Client: The target is an Rrf2 family transcriptional regulator from Candidatus Falkowbacteria.

Target sequence: MVVNNTILYALLGLIYLAKNTKRSVKIGEIAKAEKISVSFLQKVFQALSRGKIVKASFGPNGGFVLARPAGKITLYQVIKVMKPEEDRTAKALMCEVCRHRDGKLLVHFMMHLRDDFLQYLKSVNLENLVAHPLIKHK

Starting minibinder: SPELIELMLRFFRVMAKFKRRERRRNGEPPNEELYRSIERELREAKRSGDVEAAKRAIFAIWLA

Folding the sequences together gives this model.
């Protein structure tokens, strides 16, 4: 499966938290373990925090924890937080294609594919990803 | 069906042009490596007739 870097790094960070549920985890620790730049991971975790996927804890032992159990965090929820404009962009694209000569048929076909994609994203949670770290699509 | 995957390739090219325009408008850097990877996977899927691989490849453009 081809996944952009923002989604990939969000999932790698979340899987790390899901494996370390007994403590808060600092961004620097995750960045080192997953070989991600600290500044990029900070931006990712800011978005995850705004979307209530993770929670910040403060103080000298501060860091991040999952805001909900790993089994209650789906890929759909993560992507919605990281790409909130995706639904609007997808609809705008389909409208543009629909103006094309054979576009109505193409859009109808792509809407069905998109529905399948969304159902898959809702069916996979963080607990599944921890159990199967090299998950193959279907 | 190679015809179906060719339709997906045609769709992908239109989608990529749209995504390039949107990224420029938003001041975002080009995502050309991703687009090349998706097109490569679609072409490989067409050669093998693997519709499921083609579907997985084209899903990535929705997130690009």
């Amino acid at each position: 499966m081809v996944v952009n870097n923002t989604i990939l790094y969000a999932l790698l960070g979340l899987i790390y938290l899901a494996k370390n549920t007994k403590r808060s985890v600092k961004i620097g620790e995750i960045a080192k373990a997953e070989k991600i730049s600290v500044s990029f991971l900070q931006k990712v975790f800011q978005a995850l925090s705004r979307g209530k996927i993770v929670k910040a804890s403060f103080g000298p032992n501060g860091g991040f924890v999952l805001a909900r159990p790993a089994g209650k965090i789906t890929l759909y929820q993560v992507i919605k937080v990281m790409k909130p404009e995706e639904d609007r962009t997808a609809k705008a694209l389909m409208c543009e294609v629909c103006r094309h000569r054979d576009g109505k048929l193409l859009v109808h076909f792509m809407m069905h594919l998109r529905d399948d994609f969304l159902q898959y994203l809702k069916s996979v949670n963080l607990e599944n990803l921890v159990a199967h770290p090299l998950i193959k699509h279907k | 069906s190679p015809e179906l995957i060719e339709l997906m390739l045609r769709f992908f090219r239109v989608m990529a042009k749209f995504k390039r325009r949107e990224r420029r408008r938003n001041g975002e850097p080009p995502n050309e490596e991703l687009y090349r990877s998706i097109e490569r996977e679609l072409r490989e899927a067409k050669r093998s007739g693997d519709v499921e691989a083609a579907k997985r490849a084209i899903f990535a453009i929705w997130l690009a």

Consultant: All the structures and outcomes we discuss are computed, and none is measured.

Client: What does L34Y+L63E do to the binder?

Consultant: It ranks worse than the start, which remains our reference. Helix 2 gains an aromatic ring and helix 3 an acid, both replacing leucine. Neither design has a reliable placement on the target, so contacts cannot explain the difference.

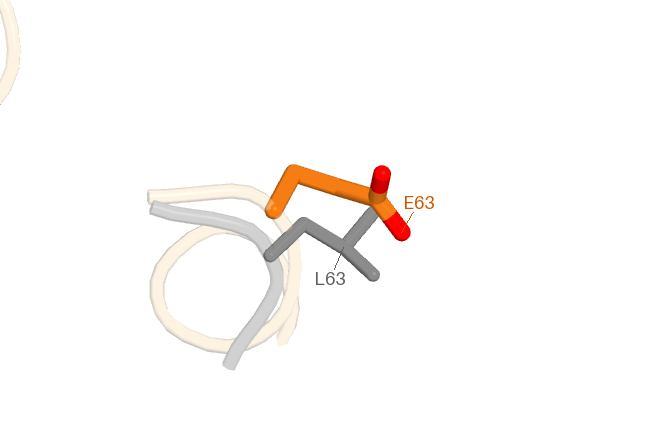
The L63E site with the earlier binder superposed and no target residue near enough to draw; close-ups show old side chains in gray, new ones in orange and target residues in blue. The close-ups each come from a single predicted structure, whose polar contacts are dashed; the discussion ignores those that don't recur across predictions.

Client: And A64S, at the binder's C-terminus?

Consultant: Predicted binding is essentially unchanged, so we keep the reference. Ser64 makes a backbone hydrogen bond to target Lys83, but with no net benefit, and the start's pose is too uncertain for comparison.

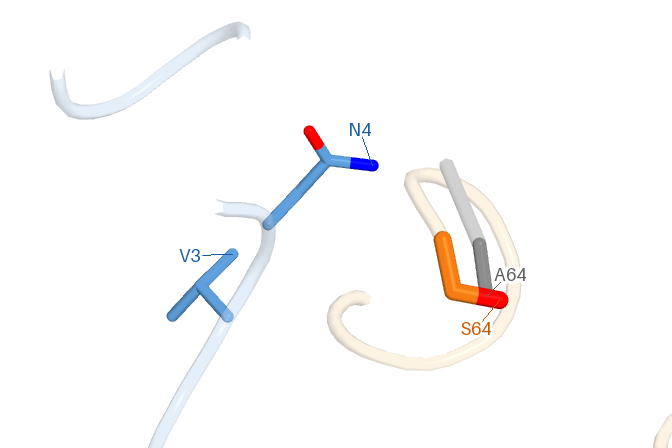
A64S beside target Val3 and Asn4.

Client: How about A60S+W62Y in helix 3?

Consultant: This mutant is predicted to bind worse. Both positions gain a hydroxyl, and the aromatic at 62 shrinks. The binding mode stays unresolved, and I cannot separate the two effects.

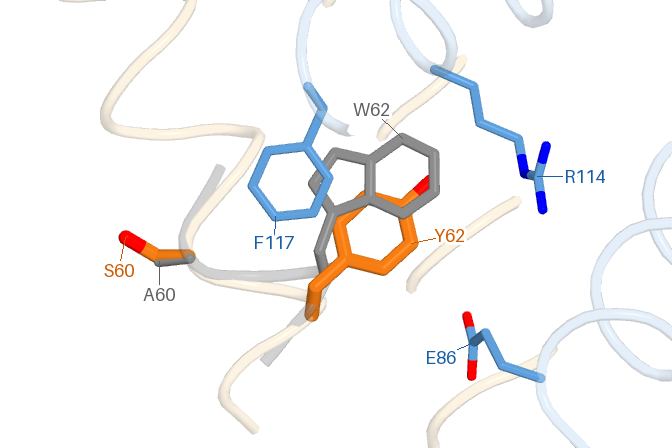
A60S+W62Y with the earlier binder superposed, near target Glu86, Arg114 and Phe117.

Client: What about L7I+A60Y?

Consultant: Predicted binding is weaker. Ile7 brings a branch close to the backbone of helix 1, and Tyr60 adds bulk to helix 3. There are no dependable contacts to show which matters.

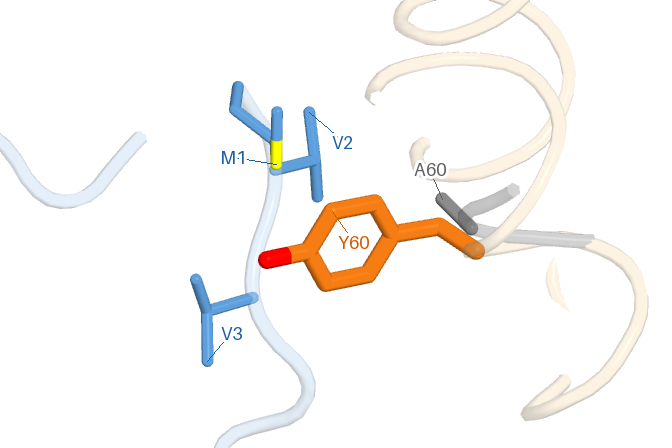
A60Y alongside target Met1, Val2 and Val3.

Client: How does R10Y+S37Q fare?

Consultant: The pair is computed to be unfavorable. It removes a positive charge from helix 1 and lengthens a polar side chain in helix 2. The placement is still uncertain, leaving the cause open.

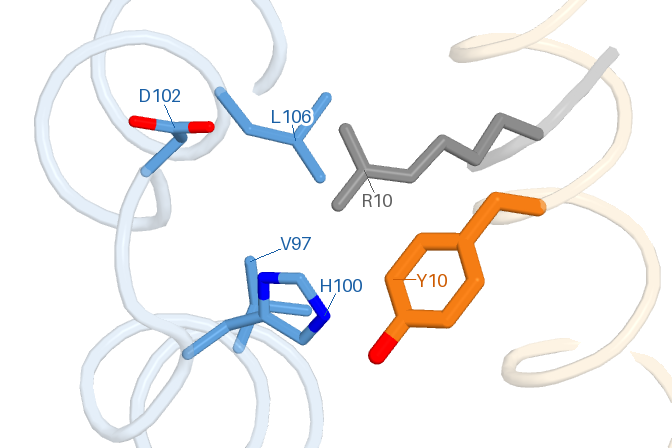
R10Y with target Val97, His100, Asp102 and Leu106.

Client: What happens with F18A+A64T?

Consultant: It ranks worse. Helix 1 gives up a large hydrophobic ring while the terminal residue becomes polar, but without a trustworthy pose I can blame neither.

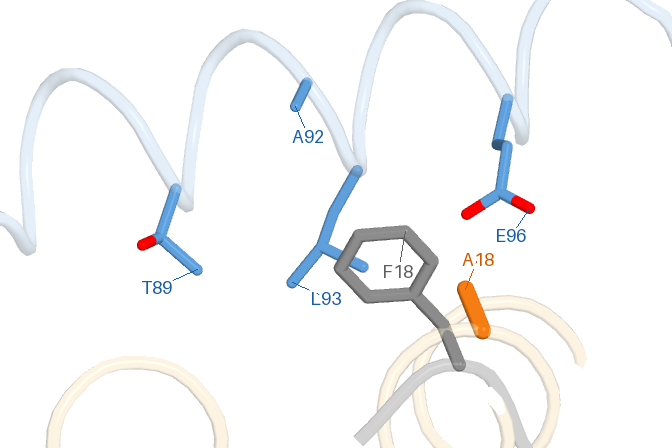
F18A near target Thr89, Ala92, Leu93 and Glu96.

Client: And L7F alone?

Consultant: Phenylalanine here is predicted to bind worse than leucine. The ring is bulkier and more rigid, though neither complex is defined well enough to show a clash.

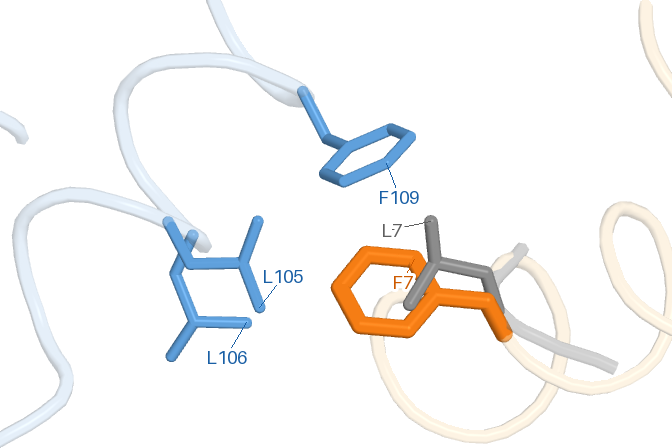
L7F with the earlier binder superposed, beside target Leu105, Leu106 and Phe109.

Client: What do you make of K19L+A60G?

Consultant: Together they are computed to be unfavorable, so the start is still the reference. Helix 1 trades a charge for a hydrophobic group, and helix 3 loses a methyl. Again, no credible interface is available to explain it.

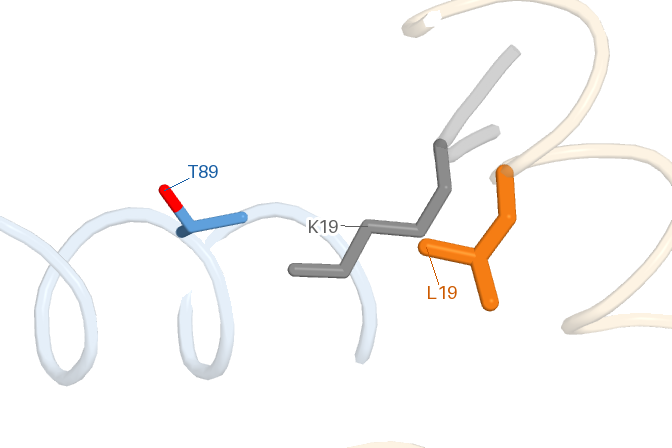
K19L next to target Thr89.

Client: What does F11L do?

Consultant: Predicted binding is far stronger, and this mutant becomes the reference. With Phe11 the binder has no settled position. Now it docks convincingly, with Leu11 in helix 1 nestled against target Val97, Leu106, Phe109 and Met110. I infer that a smaller, more flexible hydrophobic side chain fits this nonpolar patch better than a flat ring.

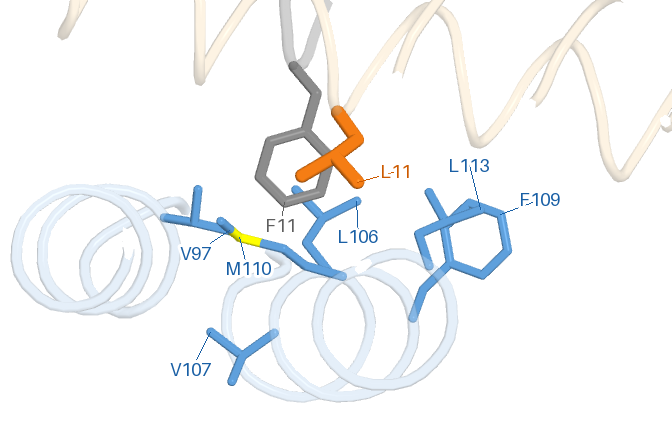
F11L among target Val97, Leu106, Val107, Phe109, Met110 and Leu113.

Client: Starting from there, what about F18I?

Consultant: It ranks far worse. Binder Phe18 lies across target Ala92, Leu93 and Glu96, whereas Ile18 loses Ala92 and reaches Val97. Elsewhere, binder Phe59 picks up target Leu113, but binder Leu63 lets go of target Met1 and Ile7. The broad ring probably covers this helical surface better and helps seat the whole binder, which would also fit the earlier result for the pair containing F18A.

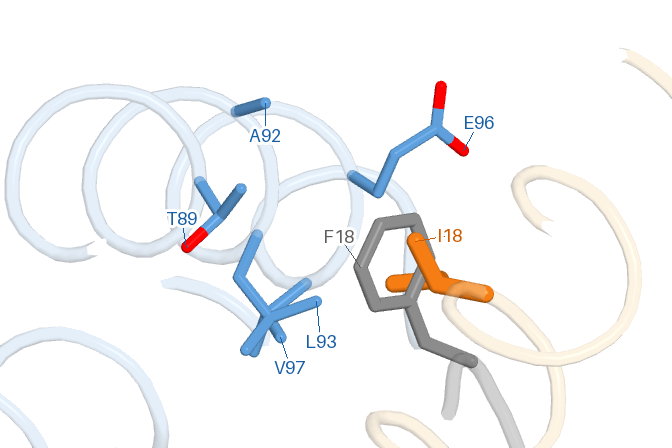
F18I against target Thr89, Ala92, Leu93, Glu96 and Val97.

Client: And L63Y, near the end of helix 3?

Consultant: This one is predicted to bind worse. Binder Leu63 sits among target Met1, Ile7, Ile79 and Phe117. Of those, Tyr63 keeps only Ile79, adding Glu86, Leu121 and a backbone hydrogen bond to Asn4.

The rest shifts too. Binder Arg10 hydrogen-bonds to the backbone of target Arg101, bringing like charges close, and binder Ile58 meets target Phe117. Binder Met8, Leu11 and Phe59 lose target Leu113, Leu106 and Asp116, respectively. The site seems to prefer a compact, wholly nonpolar side chain.

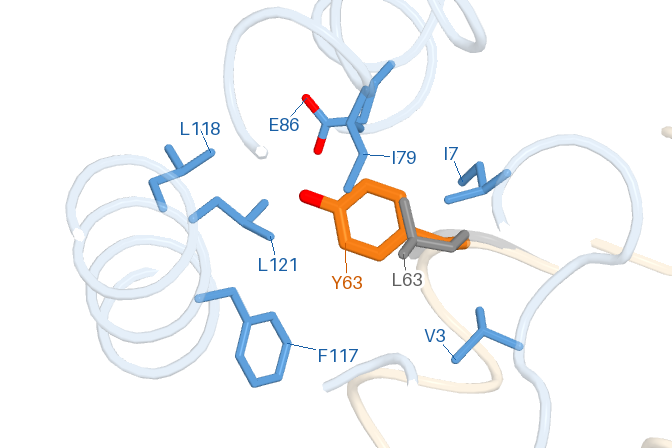
L63Y with target Ile7, Ile79, Glu86, Phe117 and Leu121.

Client: How does F59L+A64K turn out?

Consultant: Predicted binding is much weaker, and the pose becomes unreliable. In the reference, binder Phe59 rests against target Met1, Asp116 and Phe117, while binder Ala64 only grazes target Lys83. Leucine may cover too little surface, or the new lysine may repel Lys83. This mutant cannot distinguish those explanations.

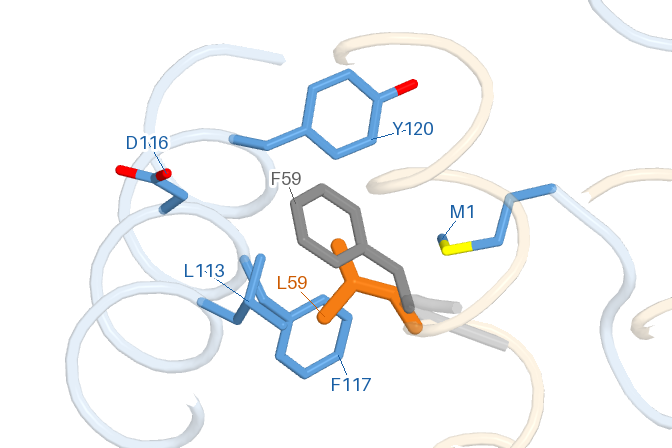
F59L in superposed designs, with target Met1, Leu113, Asp116, Phe117 and Tyr120.

Client: What about V14I+A60G?

Consultant: It ranks better, and both substitutions carry into the new reference. Binder Ile14 meets target Val97 and His100, as valine does, and Gly60, like alanine, just brushes target Met1 and Val2. Binder Arg10 gains a hydrogen bond to the backbone of target Arg101, binder Ser37 reaches target Val2, and binder Leu63 adds a backbone hydrogen bond to target Asn4. Binder Leu11 loses target Leu106.

Isoleucine may fill its site more fully, or glycine may let the target's N-terminus settle closer, but this pair cannot assign the credit.

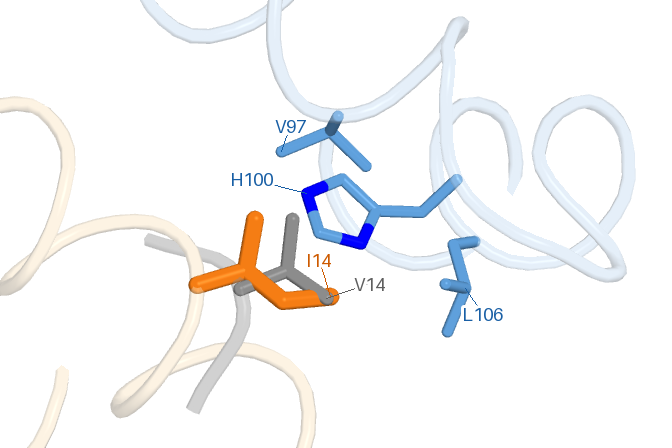
V14I beside target Val97, His100 and Leu106.

Client: What is the effect of W62F?

Consultant: It ranks about level, so the reference keeps tryptophan. Binder Trp62 contacts target Ala90, Met110, Leu113, Arg114 and Phe117. Phe62 retains all but Ala90, while binder Met8 slips off target Leu113. The smaller ring apparently covers the important part of this largely hydrophobic site.

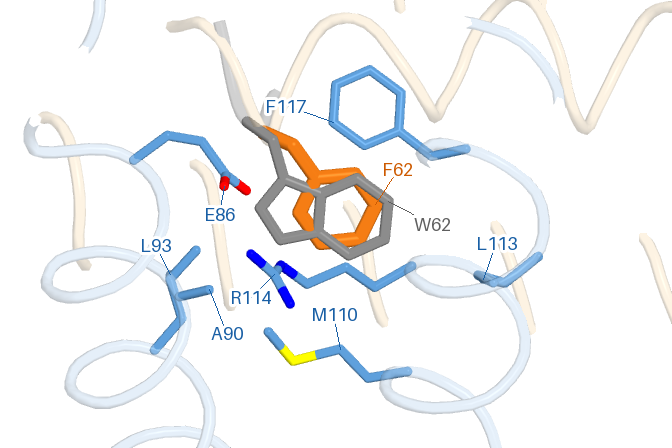
W62F among target Ala90, Met110, Leu113, Arg114 and Phe117.

Client: And L34A in helix 2?

Consultant: It is predicted to bind better and takes over as the reference. Binder Leu34 leans on target Val2 and Val3, whereas Ala34 only skims Val2, and binder Ser37 loses Val2 as well. In exchange, binder Leu63 gains target Val3 and a backbone-to-backbone hydrogen bond with target Asn4. Removing bulk plausibly lets the target's N-terminal loop lie against helix 3, in keeping with the weaker prediction for the pair containing L34Y.

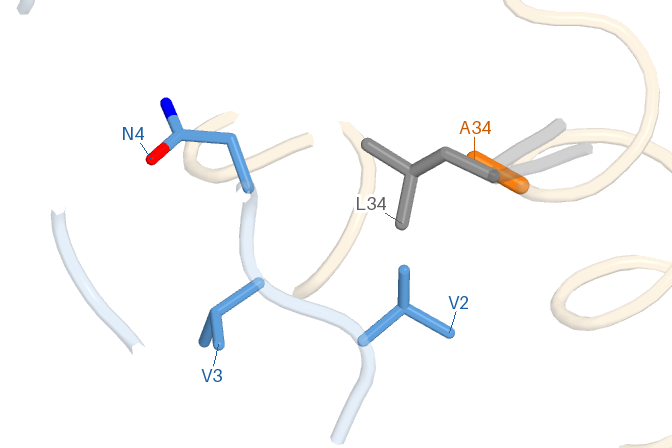
L34A by target Val2, Val3 and Asn4.

Client: What if G60A restores the original alanine?

Consultant: That is computed to be strongly unfavorable. Either residue makes only glancing contact with target Met1 and Val2, so the local contacts don't explain it. Farther away, binder Lys19, Ile38 and Phe59 lose target Leu93, Val2 and Tyr120, respectively. Binder Trp62 gains target Leu93, and binder Leu63 gains a backbone hydrogen bond to target Lys83.

Even a methyl may shift the binder here. This isolates a benefit of glycine in the current background, though it evidently is not enough in K19L+A60G, made on the starting design.

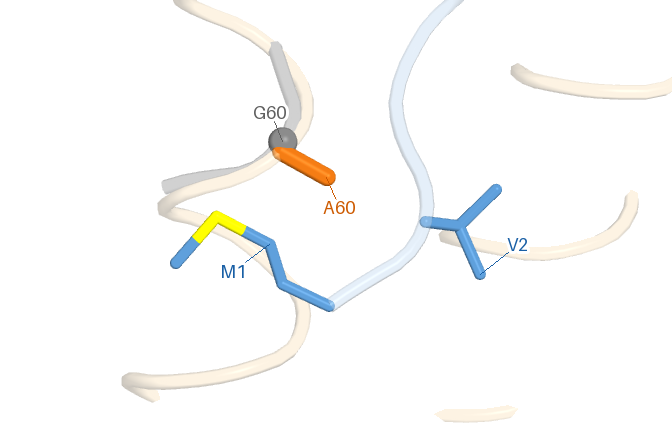
G60A next to target Met1 and Val2.

Client: How about L63K?

Consultant: It is predicted to bind far worse, with no dependable docking left. Binder Leu63 is surrounded by target Met1, Val3, Ile7, Ile79 and Phe117, with its backbone hydrogen-bonded to Asn4. Lysine would put a charge among those nonpolar groups. A preference for leucine's shape and hydrophobicity also fits L63Y and the pair containing L63E.

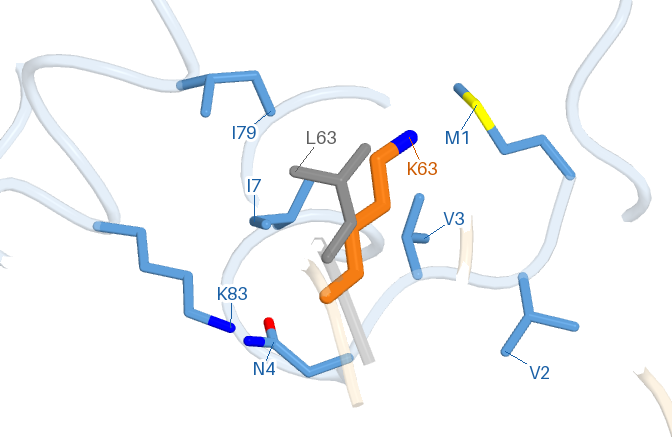
L63K in superposed designs, with target Met1, Val3, Asn4, Ile7, Ile79 and Lys83.

Client: Which design comes out best overall?

Consultant: The one carrying F11L+V14I+L34A+A60G. It ranks far better than the start and has a well-defined predicted interface.

Final sequence: SPELIELMLRLFRIMAKFKRRERRRNGEPPNEEAYRSIERELREAKRSGDVEAAKRAIFGIWLA

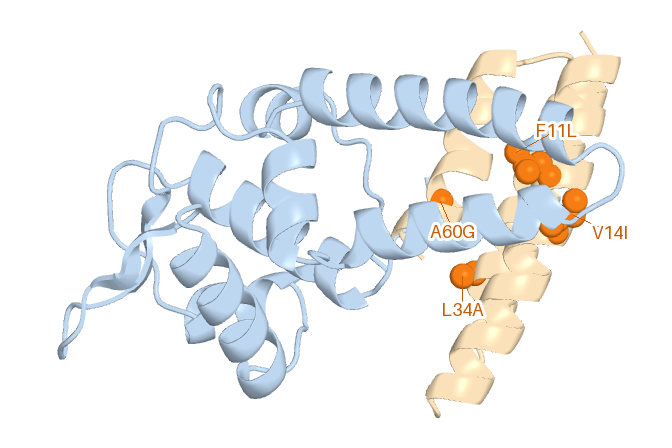
The final complex, with the target in pale blue, the binder in pale orange and side chains that differ from the start as orange spheres.

Client: So what does this target want from a binder?

Consultant: The predictions favor closely fitted hydrophobic faces on binder helices 1 and 3. In helix 1, they favor leucine over phenylalanine at 11, against target Val97, Phe109 and Met110, and a broad ring at 18, over target Ala92, Leu93 and Glu96. Binder Leu4, Leu7, Met8, Ile14 and Met15 extend that face, although Ile14's own benefit is unresolved.

In helix 3, they favor leucine at 63 for the nonpolar site around target Ile7, Ile79 and Phe117, and either tryptophan or phenylalanine at 62. Binder Phe59 is worth retaining, though it is only changed as part of a pair. Beside the target's N-terminus, small residues do best: alanine at 34 and glycine at 60.

Binder Arg10, Arg21 and Lys55 form modelled salt bridges with target Asp102, Glu96 and Asp116, respectively, but none is tested alone. The predictions argue against phenylalanine at binder positions 7 or 11, a smaller side chain at 18, charge or tyrosine at 63, and extra bulk at 34 or 60.